# Reading an interface: a nanobody against the chi subunit of DNA polymerase III

## The starting design

The target was the chi subunit of bacterial DNA polymerase III, from Pseudomonadota, a protein that helps connect the polymerase's clamp loader to single-stranded DNA-binding protein. The binder was a nanobody, a single antibody domain that usually grips its target with three loops, CDR1, CDR2 and CDR3. Every structure and every outcome below is a computational prediction; no binding was measured in an experiment. Residues are numbered sequentially along each chain.

Target sequence: MGVPQVDFYILAGSVDAVRLKFACGIIEQAFLDGRRVLAWTDDAPQLDALDDLLWTFADRSFVPHEKLATDATSEAPVALVAGASPLPAGYDVLVNLGSRSAPADVAIERIVEIVDADDTRRRQGRERFREYRERGWTQQHHNIASET

Starting binder sequence: QVQLQESGGGTVQPGGSLKLSCSAAPEIAGSIYYMGWFRQAPGQEREFVAGILWSRGSTYYADSVKGRFTISRDNAMNAVYLQMNSVKAEDTAVYYCAAVVRLLGGISPEYAYYWGQGTQVTVSS

The predicted pose of the binder on its target:
């Protein structure tokens, strides 16, 4: 397994709900491309918000997903996890919505980092970018204008 | 070509019960991953109601219907049901069945969404 590709998406606003809705679009596209997706948040309230949004964020979208609690396996192509515990294995794409860096030994081909103009999330995102660079990981950034 | 067909809609009094059914066409029946229900009232955005993971039977509900609605499935009939109890005026809507189907390709799995045409539920005193 080579090093992961990290894609930073930098949103113009600072509203977390907008950032989570953008994440739903990324998750949906990866699912439609046949990928297994792990979405990672810091805490349960944010995880619950993402869970609800994935059911409703776009007309005609129905992304199959499951919150992973104590169960180490899931048949759903999208899994949602919160907290600092070891990340479950077997996923192709990590969508990082939390503050923590992906583990250095992660076995994932693509990491999606979604940051916005919020001062704290922006600062933490710069720290993660620097950390991934020191690991020798390939990184790109994508500036996202206002949503249309 | 209709891939999902809803039935069971109609008029029901507040506090009453109604059961919706949705059956999947044979072309997609063997590959169902998830099925569920959405609804749309006049002038409102479509909203998620309930869903069920086909393999494990795990169920998901919108907060607005928790405790009142129950989703269930029949794997042999490739059908999903929505039991609506203690209905309220705000449950009035067109109810749409939806399914996520795994397309069995050569190299990697792909998924497709299917939607039914909708069935009207009207809660009226």

The starting nanobody had no trustworthy placement on the target. Its loops could be read from its sequence, but which target residues they touched could not. Each mutant below was built on the best design found up to that point, the running best, which at first was this starting design.

## First substitutions across the three loops

The first mutant carried one substitution, Val100 to Leu, in the binder's CDR3. Val100 is a small, greasy residue, and its partners on the target were unknown. After Val100 to Leu, the binder was predicted to bind more loosely. The new Leu100 had no reliable placement either, so the contacts could not explain the result. The starting design remained the running best.

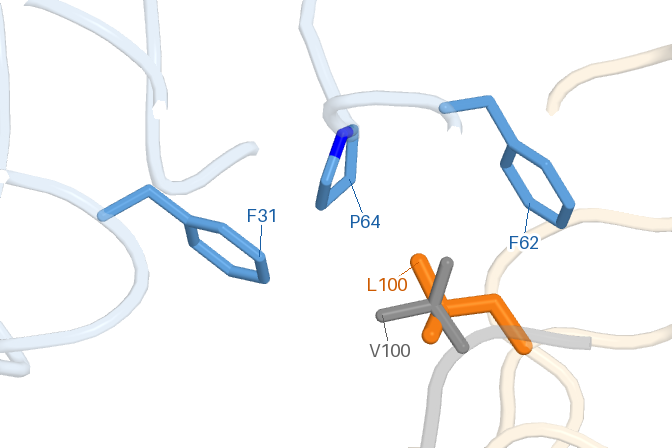
Close-up of Val100 to Leu, with the old side chain in gray, the new one in orange, and target residues Phe31, Phe62 and Pro64 in blue. Each close-up shows one of several predicted models, with close polar atoms joined by dashes; the text counts only contacts that most of the models share.

The next mutant combined Tyr33 to Leu in CDR1, Ser55 to Lys in CDR2 and Tyr113 to Asn near the end of CDR3. Two aromatic rings were removed and a positive charge was added, all at positions whose contacts were still unknown. According to the prediction, the Tyr33 to Leu, Ser55 to Lys, Tyr113 to Asn variant binds the target worse than the running best. Without a dependable pose, the loss could not be assigned to any one of the three, and none was kept.

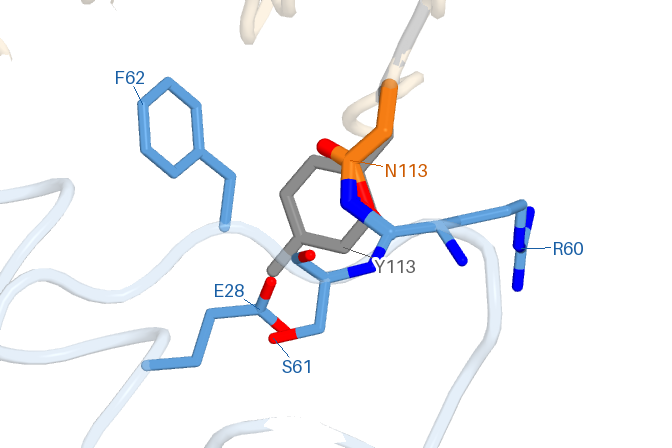
Close-up of Tyr113 to Asn, with the old binder laid onto the new pose and target residues Glu28, Arg60, Ser61 and Phe62 drawn.

A related mutant kept Tyr33 but again carried Ser55 to Lys and Tyr113 to Asn, now with Leu53 to Ile in CDR2. Leu to Ile is a subtle change, moving a branch within a side chain of the same size. The complex between the target and this triple variant was predicted to bind less tightly than the running best. Again no contacts could be read with confidence, so the cause stayed open and the starting design stood.

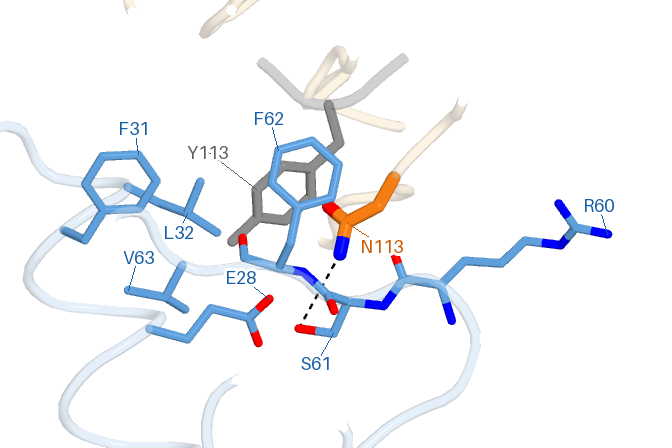
Close-up of Tyr113 to Asn, with target residues Glu28, Phe31, Leu32, Arg60, Ser61, Phe62 and Val63 drawn.

Another mutant joined Tyr34 to Phe in CDR1, Ser58 to Arg in CDR2 and Val100 to Thr in CDR3. The first removes a hydroxyl but keeps the ring, the second adds a long positive side chain, and the third swaps a greasy residue for a more polar one of similar size. Upon these three substitutions, the complex with the target was predicted to form far more readily. The pose could now be read: Phe34 lay against the target's Trp55, Phe62 and Pro64, Arg58 formed a salt bridge with Glu66, and Thr100 rested on Phe31. Greasy contact and charge pairing both plausibly helped, but the shares could not be separated. All three substitutions were carried forward in the new running best.

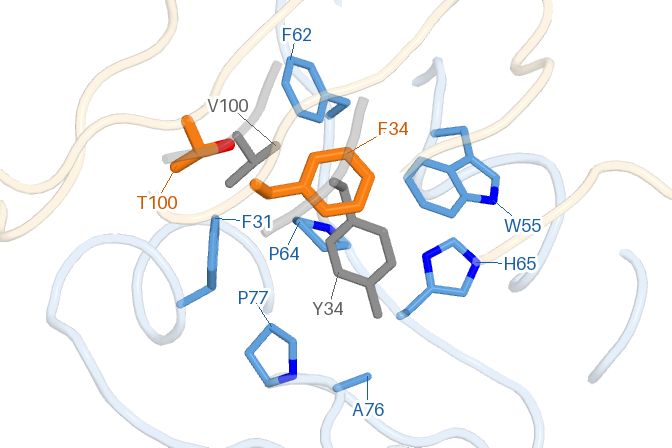
Close-up of Tyr34 to Phe and Val100 to Thr, with target residues Phe31, Trp55, Phe62, Pro64, His65, Ala76 and Pro77 drawn.

## The CDR1 ring and the CDR3 contacts

The next mutant changed Phe34 to Lys, Pro109 to His and Tyr111 to Leu. Phe34 held the contacts just described; in CDR3, Pro109 touched the target's Leu32, while Tyr111 lay against Phe31, Leu32 and Gly34 and paired backbone to backbone with Leu32. With these three substitutions engineered into the binder, the target was predicted to find it a much looser partner. None of the three new residues had a reliable placement. A charged lysine is a poor match for the greasy surface Phe34 had covered, which may be part of the reason. The running best was unchanged.

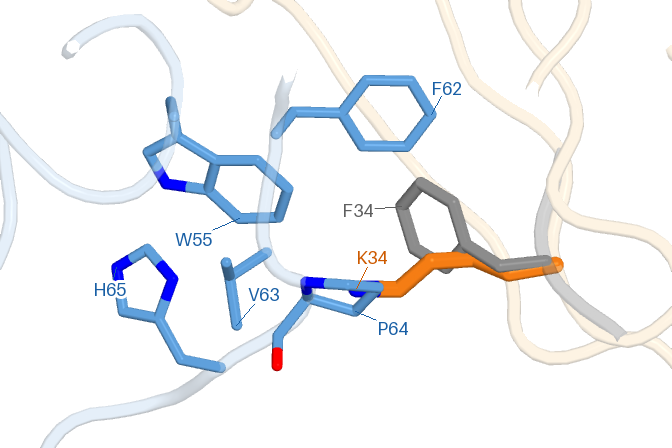
Close-up of Phe34 to Lys, with the variant laid onto the earlier design's pose and target residues Trp55, Phe62, Val63, Pro64 and His65 drawn.

Glu110 to Ser and Tyr113 to Asn came together in the following mutant. Glu110 had touched Gly34 and paired through its backbone with Leu32. Tyr113 was a busier residue: its side chain hydrogen-bonded to Glu28 and to the backbone of Phe62, and lay against Glu28, Leu32, Ser61 and Phe62. After Glu110 to Ser and Tyr113 to Asn, the binder was predicted to bind much more loosely. Asn113 kept its hydrogen bond to the Phe62 backbone but lost Glu28, and Ser110 only grazed its neighbors. Asparagine is probably too small to replace the tyrosine, though the serine may share the blame. Neither was kept.

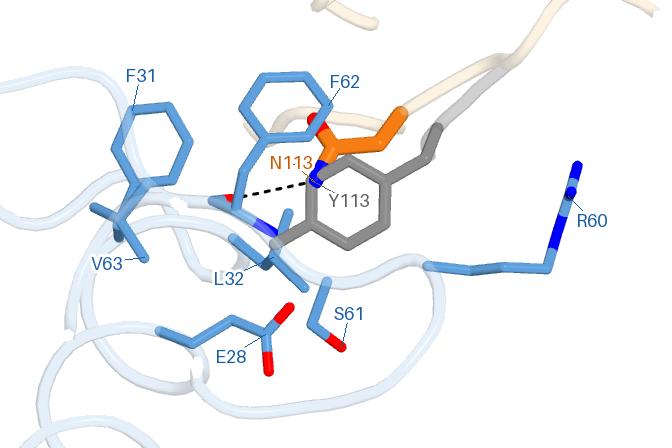
Close-up of Tyr113 to Asn, with target residues Glu28, Phe31, Leu32, Arg60, Ser61, Phe62 and Val63 drawn.

Next, Ala98 to Tyr was paired with Tyr113 to Phe. Ala98 was a small CDR3 residue resting against the target's Phe62, and the change at 113 removed only a hydroxyl. According to the prediction, the Ala98 to Tyr, Tyr113 to Phe variant binds the target far worse than the running best. The pose was lost. Phenylalanine cannot make the side-chain hydrogen bonds of Tyr113, and a large ring at 98 may have crowded Phe62; the pair leaves both possibilities open. The running best stayed in place.

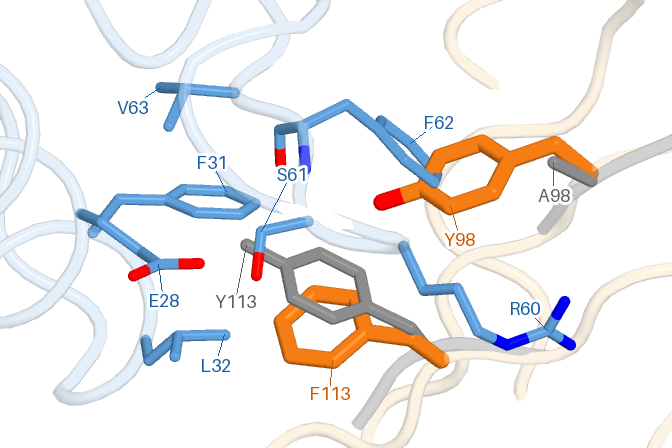
Close-up of Tyr113 to Phe and Ala98 to Tyr, with the variant laid onto the earlier design's pose and target residues Glu28, Phe31, Leu32, Arg60, Ser61, Phe62 and Val63 drawn.

Tyr33 to Pro in CDR1 and Leu53 to Thr in CDR2 were then tried together. Tyr33 had rested on the target's Phe31 and Pro77, and Leu53 on Glu75, Ala76 and Pro77. The complex between the target and this double variant was predicted to bind far less tightly than the running best. The binder settled in a different pose, with Pro33 against Leu32 and Thr53 against Phe31 and Gly34. Losing two larger side chains may have loosened the original fit, but the shift makes a residue-by-residue account unsafe. Both were dropped.

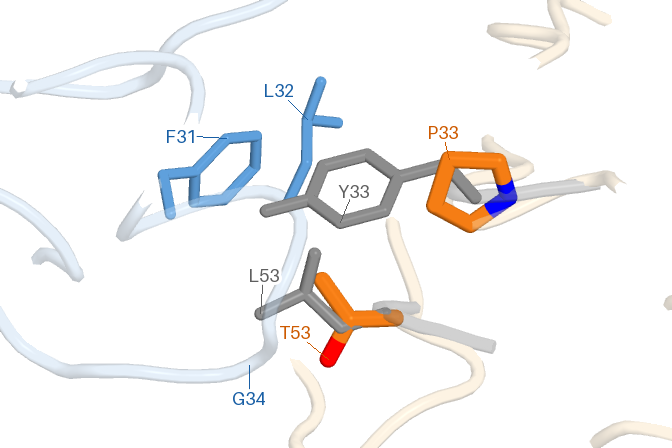
Close-up of Leu53 to Thr and Tyr33 to Pro, with the old binder laid onto the new pose and target residues Phe31, Leu32 and Gly34 drawn.

A single substitution, Phe34 to Tyr, then put back the hydroxyl removed earlier, where Phe34 met Trp55, Phe62 and Pro64. Upon Phe34 to Tyr, the complex with the target was predicted to form far less readily. Tyr34 had no dependable placement. Since this was the only change, it points to the hydroxyl itself, perhaps because a polar group is costly to bury against a greasy surface. Phe34 stayed.

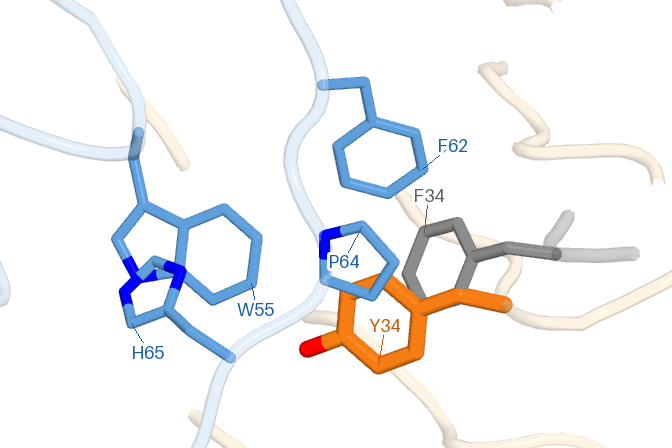
Close-up of Phe34 to Tyr, with target residues Trp55, Phe62, Pro64 and His65 drawn.

## Position 113 and its neighbors

The next mutant combined Tyr33 to Gln, Arg56 to Met and Tyr113 to Phe. Tyr33 touched Phe31 and Pro77, Arg56 in CDR2 formed a salt bridge with the target's Glu75, and Tyr113 made the hydrogen bonds described above. With these three engineered into the binder, the target was predicted to find it a much looser partner. No new contacts could be trusted. Methionine carries no charge to pair with Glu75, which may have contributed, but the three effects were not separated. The running best did not change.

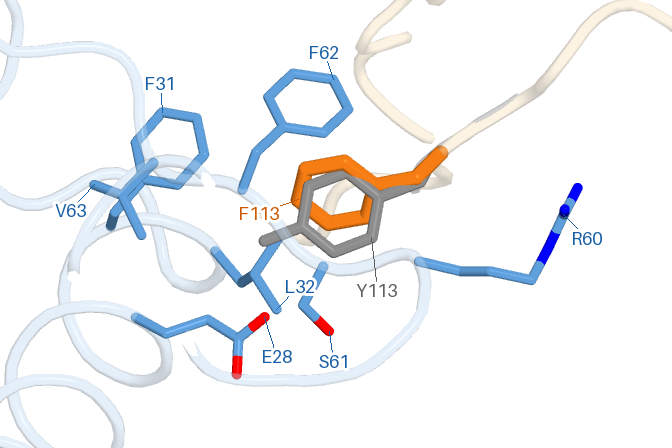
Close-up of Tyr113 to Phe, with the variant laid onto the earlier design's pose and target residues Glu28, Phe31, Leu32, Arg60, Ser61, Phe62 and Val63 drawn.

Tyr113 to Gly tested that position alone, removing the whole side chain that had reached Glu28, Leu32, Ser61 and Phe62. After Tyr113 to Gly, the binder was predicted to bind much more loosely. No confident placement survived. With nothing else altered, the loss probably reflects the missing tyrosine side chain, so Tyr113 was retained.

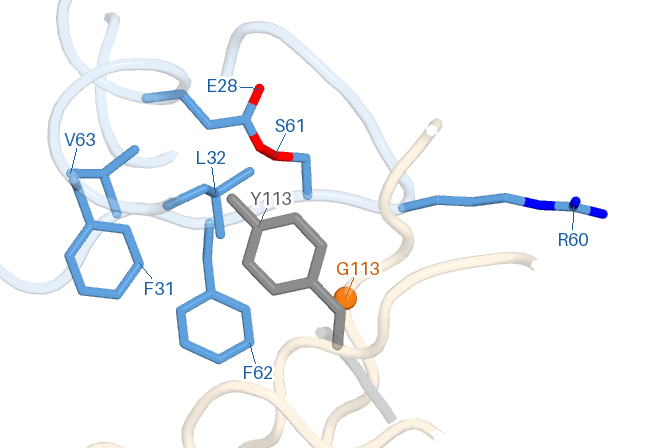
Close-up of Tyr113 to Gly, with target residues Glu28, Phe31, Leu32, Arg60, Ser61, Phe62 and Val63 drawn.

Tyr113 to Asp, also alone, put a short, negatively charged side chain in the same place. According to the prediction, the Tyr113 to Asp variant binds the target far worse than the running best. Its pose was unreliable. Besides lacking the ring, aspartate would bring a negative charge toward the target's negative Glu28, a likely source of repulsion. It was not kept.

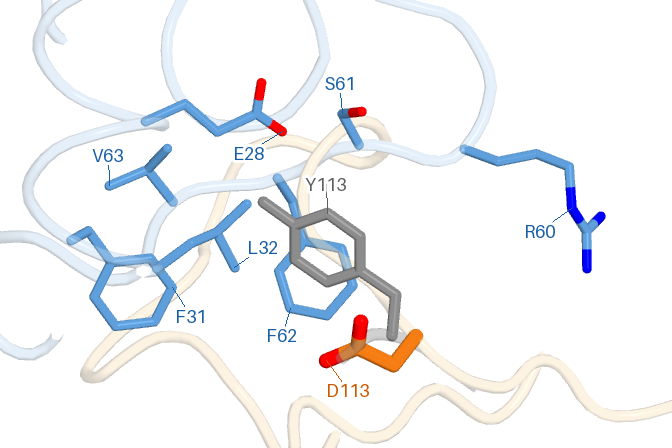
Close-up of Tyr113 to Asp, with the variant laid onto the earlier design's pose and target residues Glu28, Phe31, Leu32, Arg60, Ser61, Phe62 and Val63 drawn.

Another triple mutant carried Tyr33 to Val, Pro109 to Leu and Tyr113 to Phe. It shortened the residue facing Phe31 and Pro77, changed the proline touching Leu32, and again removed the hydroxyl at 113. The complex between the target and this variant was predicted to bind far less tightly than the running best. No contacts at the three positions could be read. The missing hydroxyl is a plausible contributor, but not an isolated one. All three were set aside.

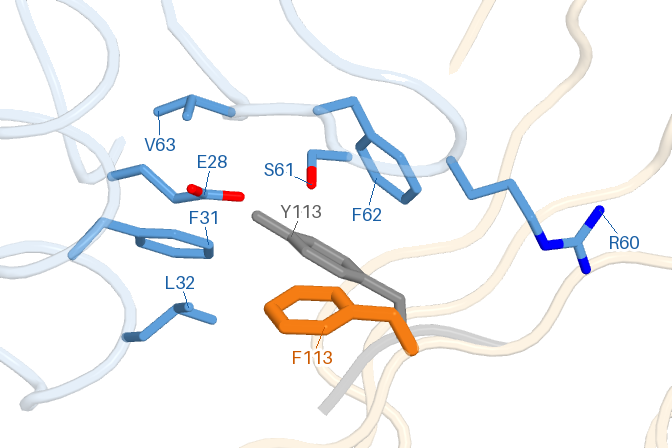
Close-up of Tyr113 to Phe, with the variant laid onto the earlier design's pose and target residues Glu28, Phe31, Leu32, Arg60, Ser61, Phe62 and Val63 drawn.

## The far side of CDR3

Tyr111 to Leu was next made alone. Tyr111 had lain against the target's Phe31, Leu32 and Gly34, with a backbone pairing to Leu32. Upon Tyr111 to Leu, the complex with the target was predicted to form more readily. Leu111 kept Phe31, Leu32 and the backbone pairing but gave up Gly34. Nearby, Thr100 gained Phe62, while Glu110 lost its own pairing with Leu32 and came near the like-charged Asp33. These mixed changes do not fully explain the gain, though leucine plausibly suits a greasy spot. Leu111 was carried forward in the new running best.

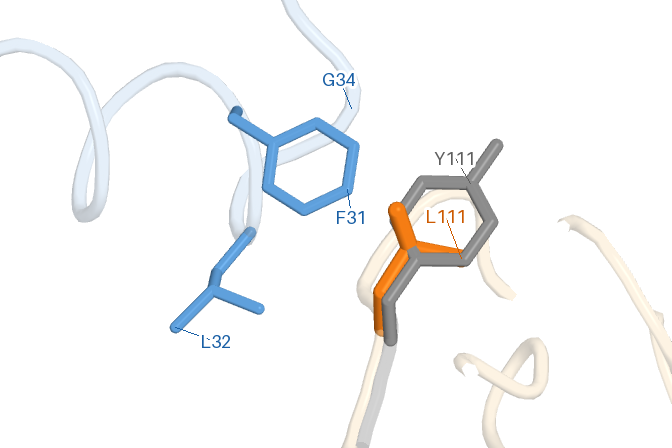
Close-up of Tyr111 to Leu, with target residues Phe31, Leu32 and Gly34 drawn.

Phe34 to Leu, Ala98 to Glu and Pro109 to Asn followed as a set. Phe34 still covered Trp55, Phe62 and Pro64, Ala98 touched Phe62, and Pro109 now only brushed Leu32, Asp33 and Gly34. With these substitutions engineered into the binder, the target was predicted to find it a much looser partner. The pose was lost. Leucine is greasy but has no ring, and a charged glutamate suits Phe62 poorly; either could have mattered. The running best kept all three original residues.

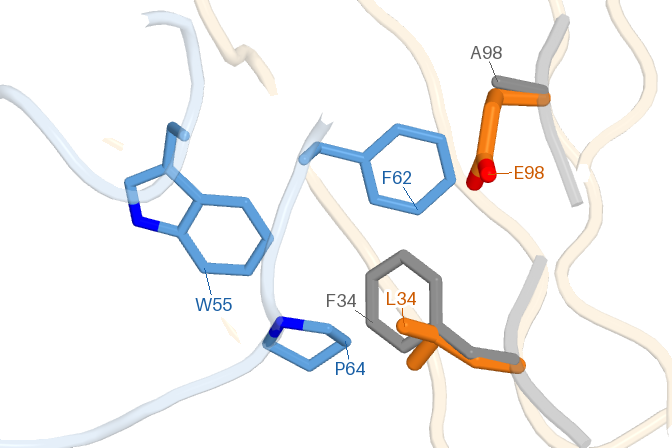
Close-up of Phe34 to Leu and Ala98 to Glu, with the variant laid onto the earlier design's pose and target residues Trp55, Phe62 and Pro64 drawn.

Tyr113 to Glu, a lone substitution, offered a longer acid than the aspartate tried before, again in place of the ring facing Glu28 and Phe62. After Tyr113 to Glu, the binder was predicted to bind much more loosely. No reliable contacts remained. The extra length did not rescue the acid, consistent with repulsion from Glu28 and the loss of the ring. Tyr113 stayed.

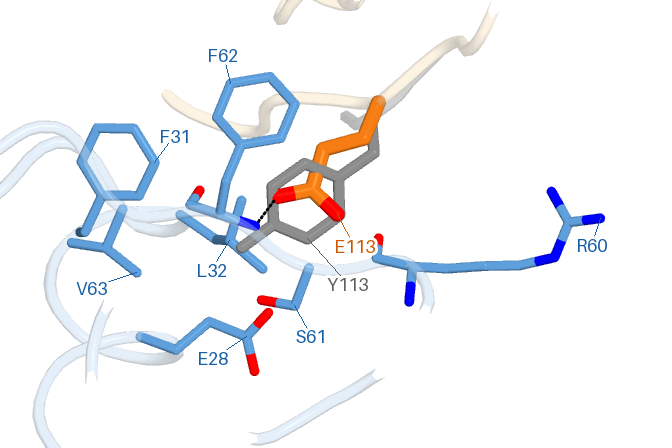
Close-up of Tyr113 to Glu, with target residues Glu28, Phe31, Leu32, Arg60, Ser61, Phe62 and Val63 drawn.

A further mutant joined Phe34 to Thr, Thr100 to Met and Leu111 to Glu. Before the change, Phe34 held its three greasy partners, Thr100 touched Phe31 and Phe62, and Leu111 lay on Phe31 and Leu32. According to the prediction, the Phe34 to Thr, Thr100 to Met, Leu111 to Glu variant binds the target far worse than the running best. Thr34 no longer reached Trp55, Met100 lost Phe62, and Glu111 held no steady contact. Threonine's small size and glutamate's charge both fit these losses, but their shares are unknown. None was kept.

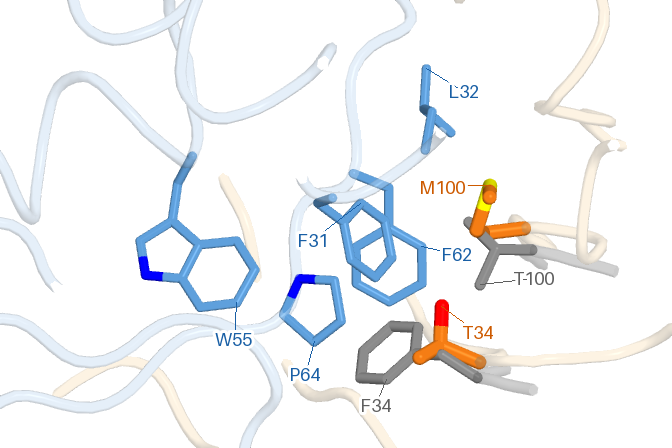
Close-up of Phe34 to Thr and Thr100 to Met, with target residues Phe31, Leu32, Trp55, Phe62 and Pro64 drawn.

## The CDR1 and CDR2 edge

Tyr33 to Glu and Tyr60 to Arg were made together. Tyr33 rested on Phe31 and Pro77; Tyr60, in CDR2, hydrogen-bonded to Glu66 and lay against Glu66 and Ala76. The complex between the target and this double variant was predicted to bind more tightly than the running best. Arg60 formed a salt bridge with Asp51, while Glu33 kept only Pro77. The new charge pair is a reasonable explanation, but the contribution of Glu33 is unclear. Both substitutions were carried forward.

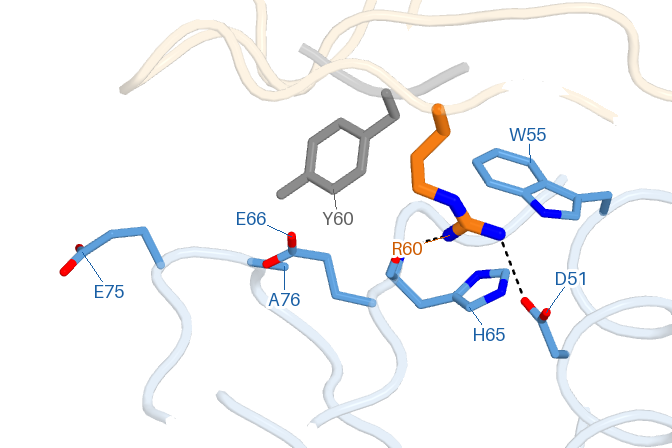
Close-up of Tyr60 to Arg, with target residues Asp51, Trp55, His65, Glu66, Glu75 and Ala76 drawn.

This last mutant was the best design overall. It differs from the start by Tyr33 to Glu, Tyr34 to Phe, Ser58 to Arg, Tyr60 to Arg, Val100 to Thr and Tyr111 to Leu, and is predicted to bind far better than the start, with a confidently placed interface.

Final binder sequence: QVQLQESGGGTVQPGGSLKLSCSAAPEIAGSIEFMGWFRQAPGQEREFVAGILWSRGRTRYADSVKGRFTISRDNAMNAVYLQMNSVKAEDTAVYYCAATVRLLGGISPELAYYWGQGTQVTVSS

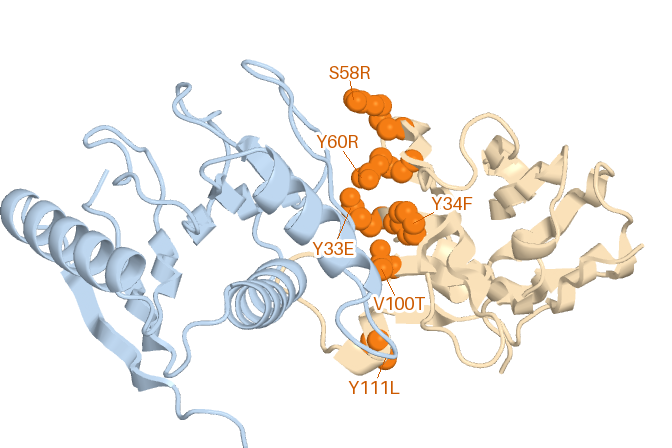
The whole final complex, with the target in pale blue, the binder in pale orange, and the side chains that differ from the start as orange spheres.

## What this target wants from a binder

The predictions favor a binder that covers a greasy patch and pairs with the acids around it. On that patch, position 34 wants phenylalanine against the target's Trp55, Phe62 and Pro64. Tyrosine there failed alone; lysine, leucine and threonine failed in company.

Position 113 wants tyrosine, which combines a ring against Phe62 with hydrogen bonds to Glu28 and the Phe62 backbone. Glycine, aspartate and glutamate each failed alone, so an acid or an empty space is best avoided. Phenylalanine and asparagine also failed, but only alongside other changes.

In CDR2, arginines suit the acidic rim: Arg56 meets Glu75, Arg58 meets Glu66 and Arg60 meets Asp51. Support for each is indirect, because none was tested alone.

In CDR3, leucine at 111 was favored on its own against Phe31 and Leu32, whereas glutamate there failed in company. Threonine at 100 sits well in the final pose, although it arrived with other substitutions. Ala98 and Pro109 are prudent to keep, since every mutant that changed them was predicted to do far worse, though always with other changes present. Position 33 is the least settled: glutamate was accepted beside Arg60, but its own effect remains unknown.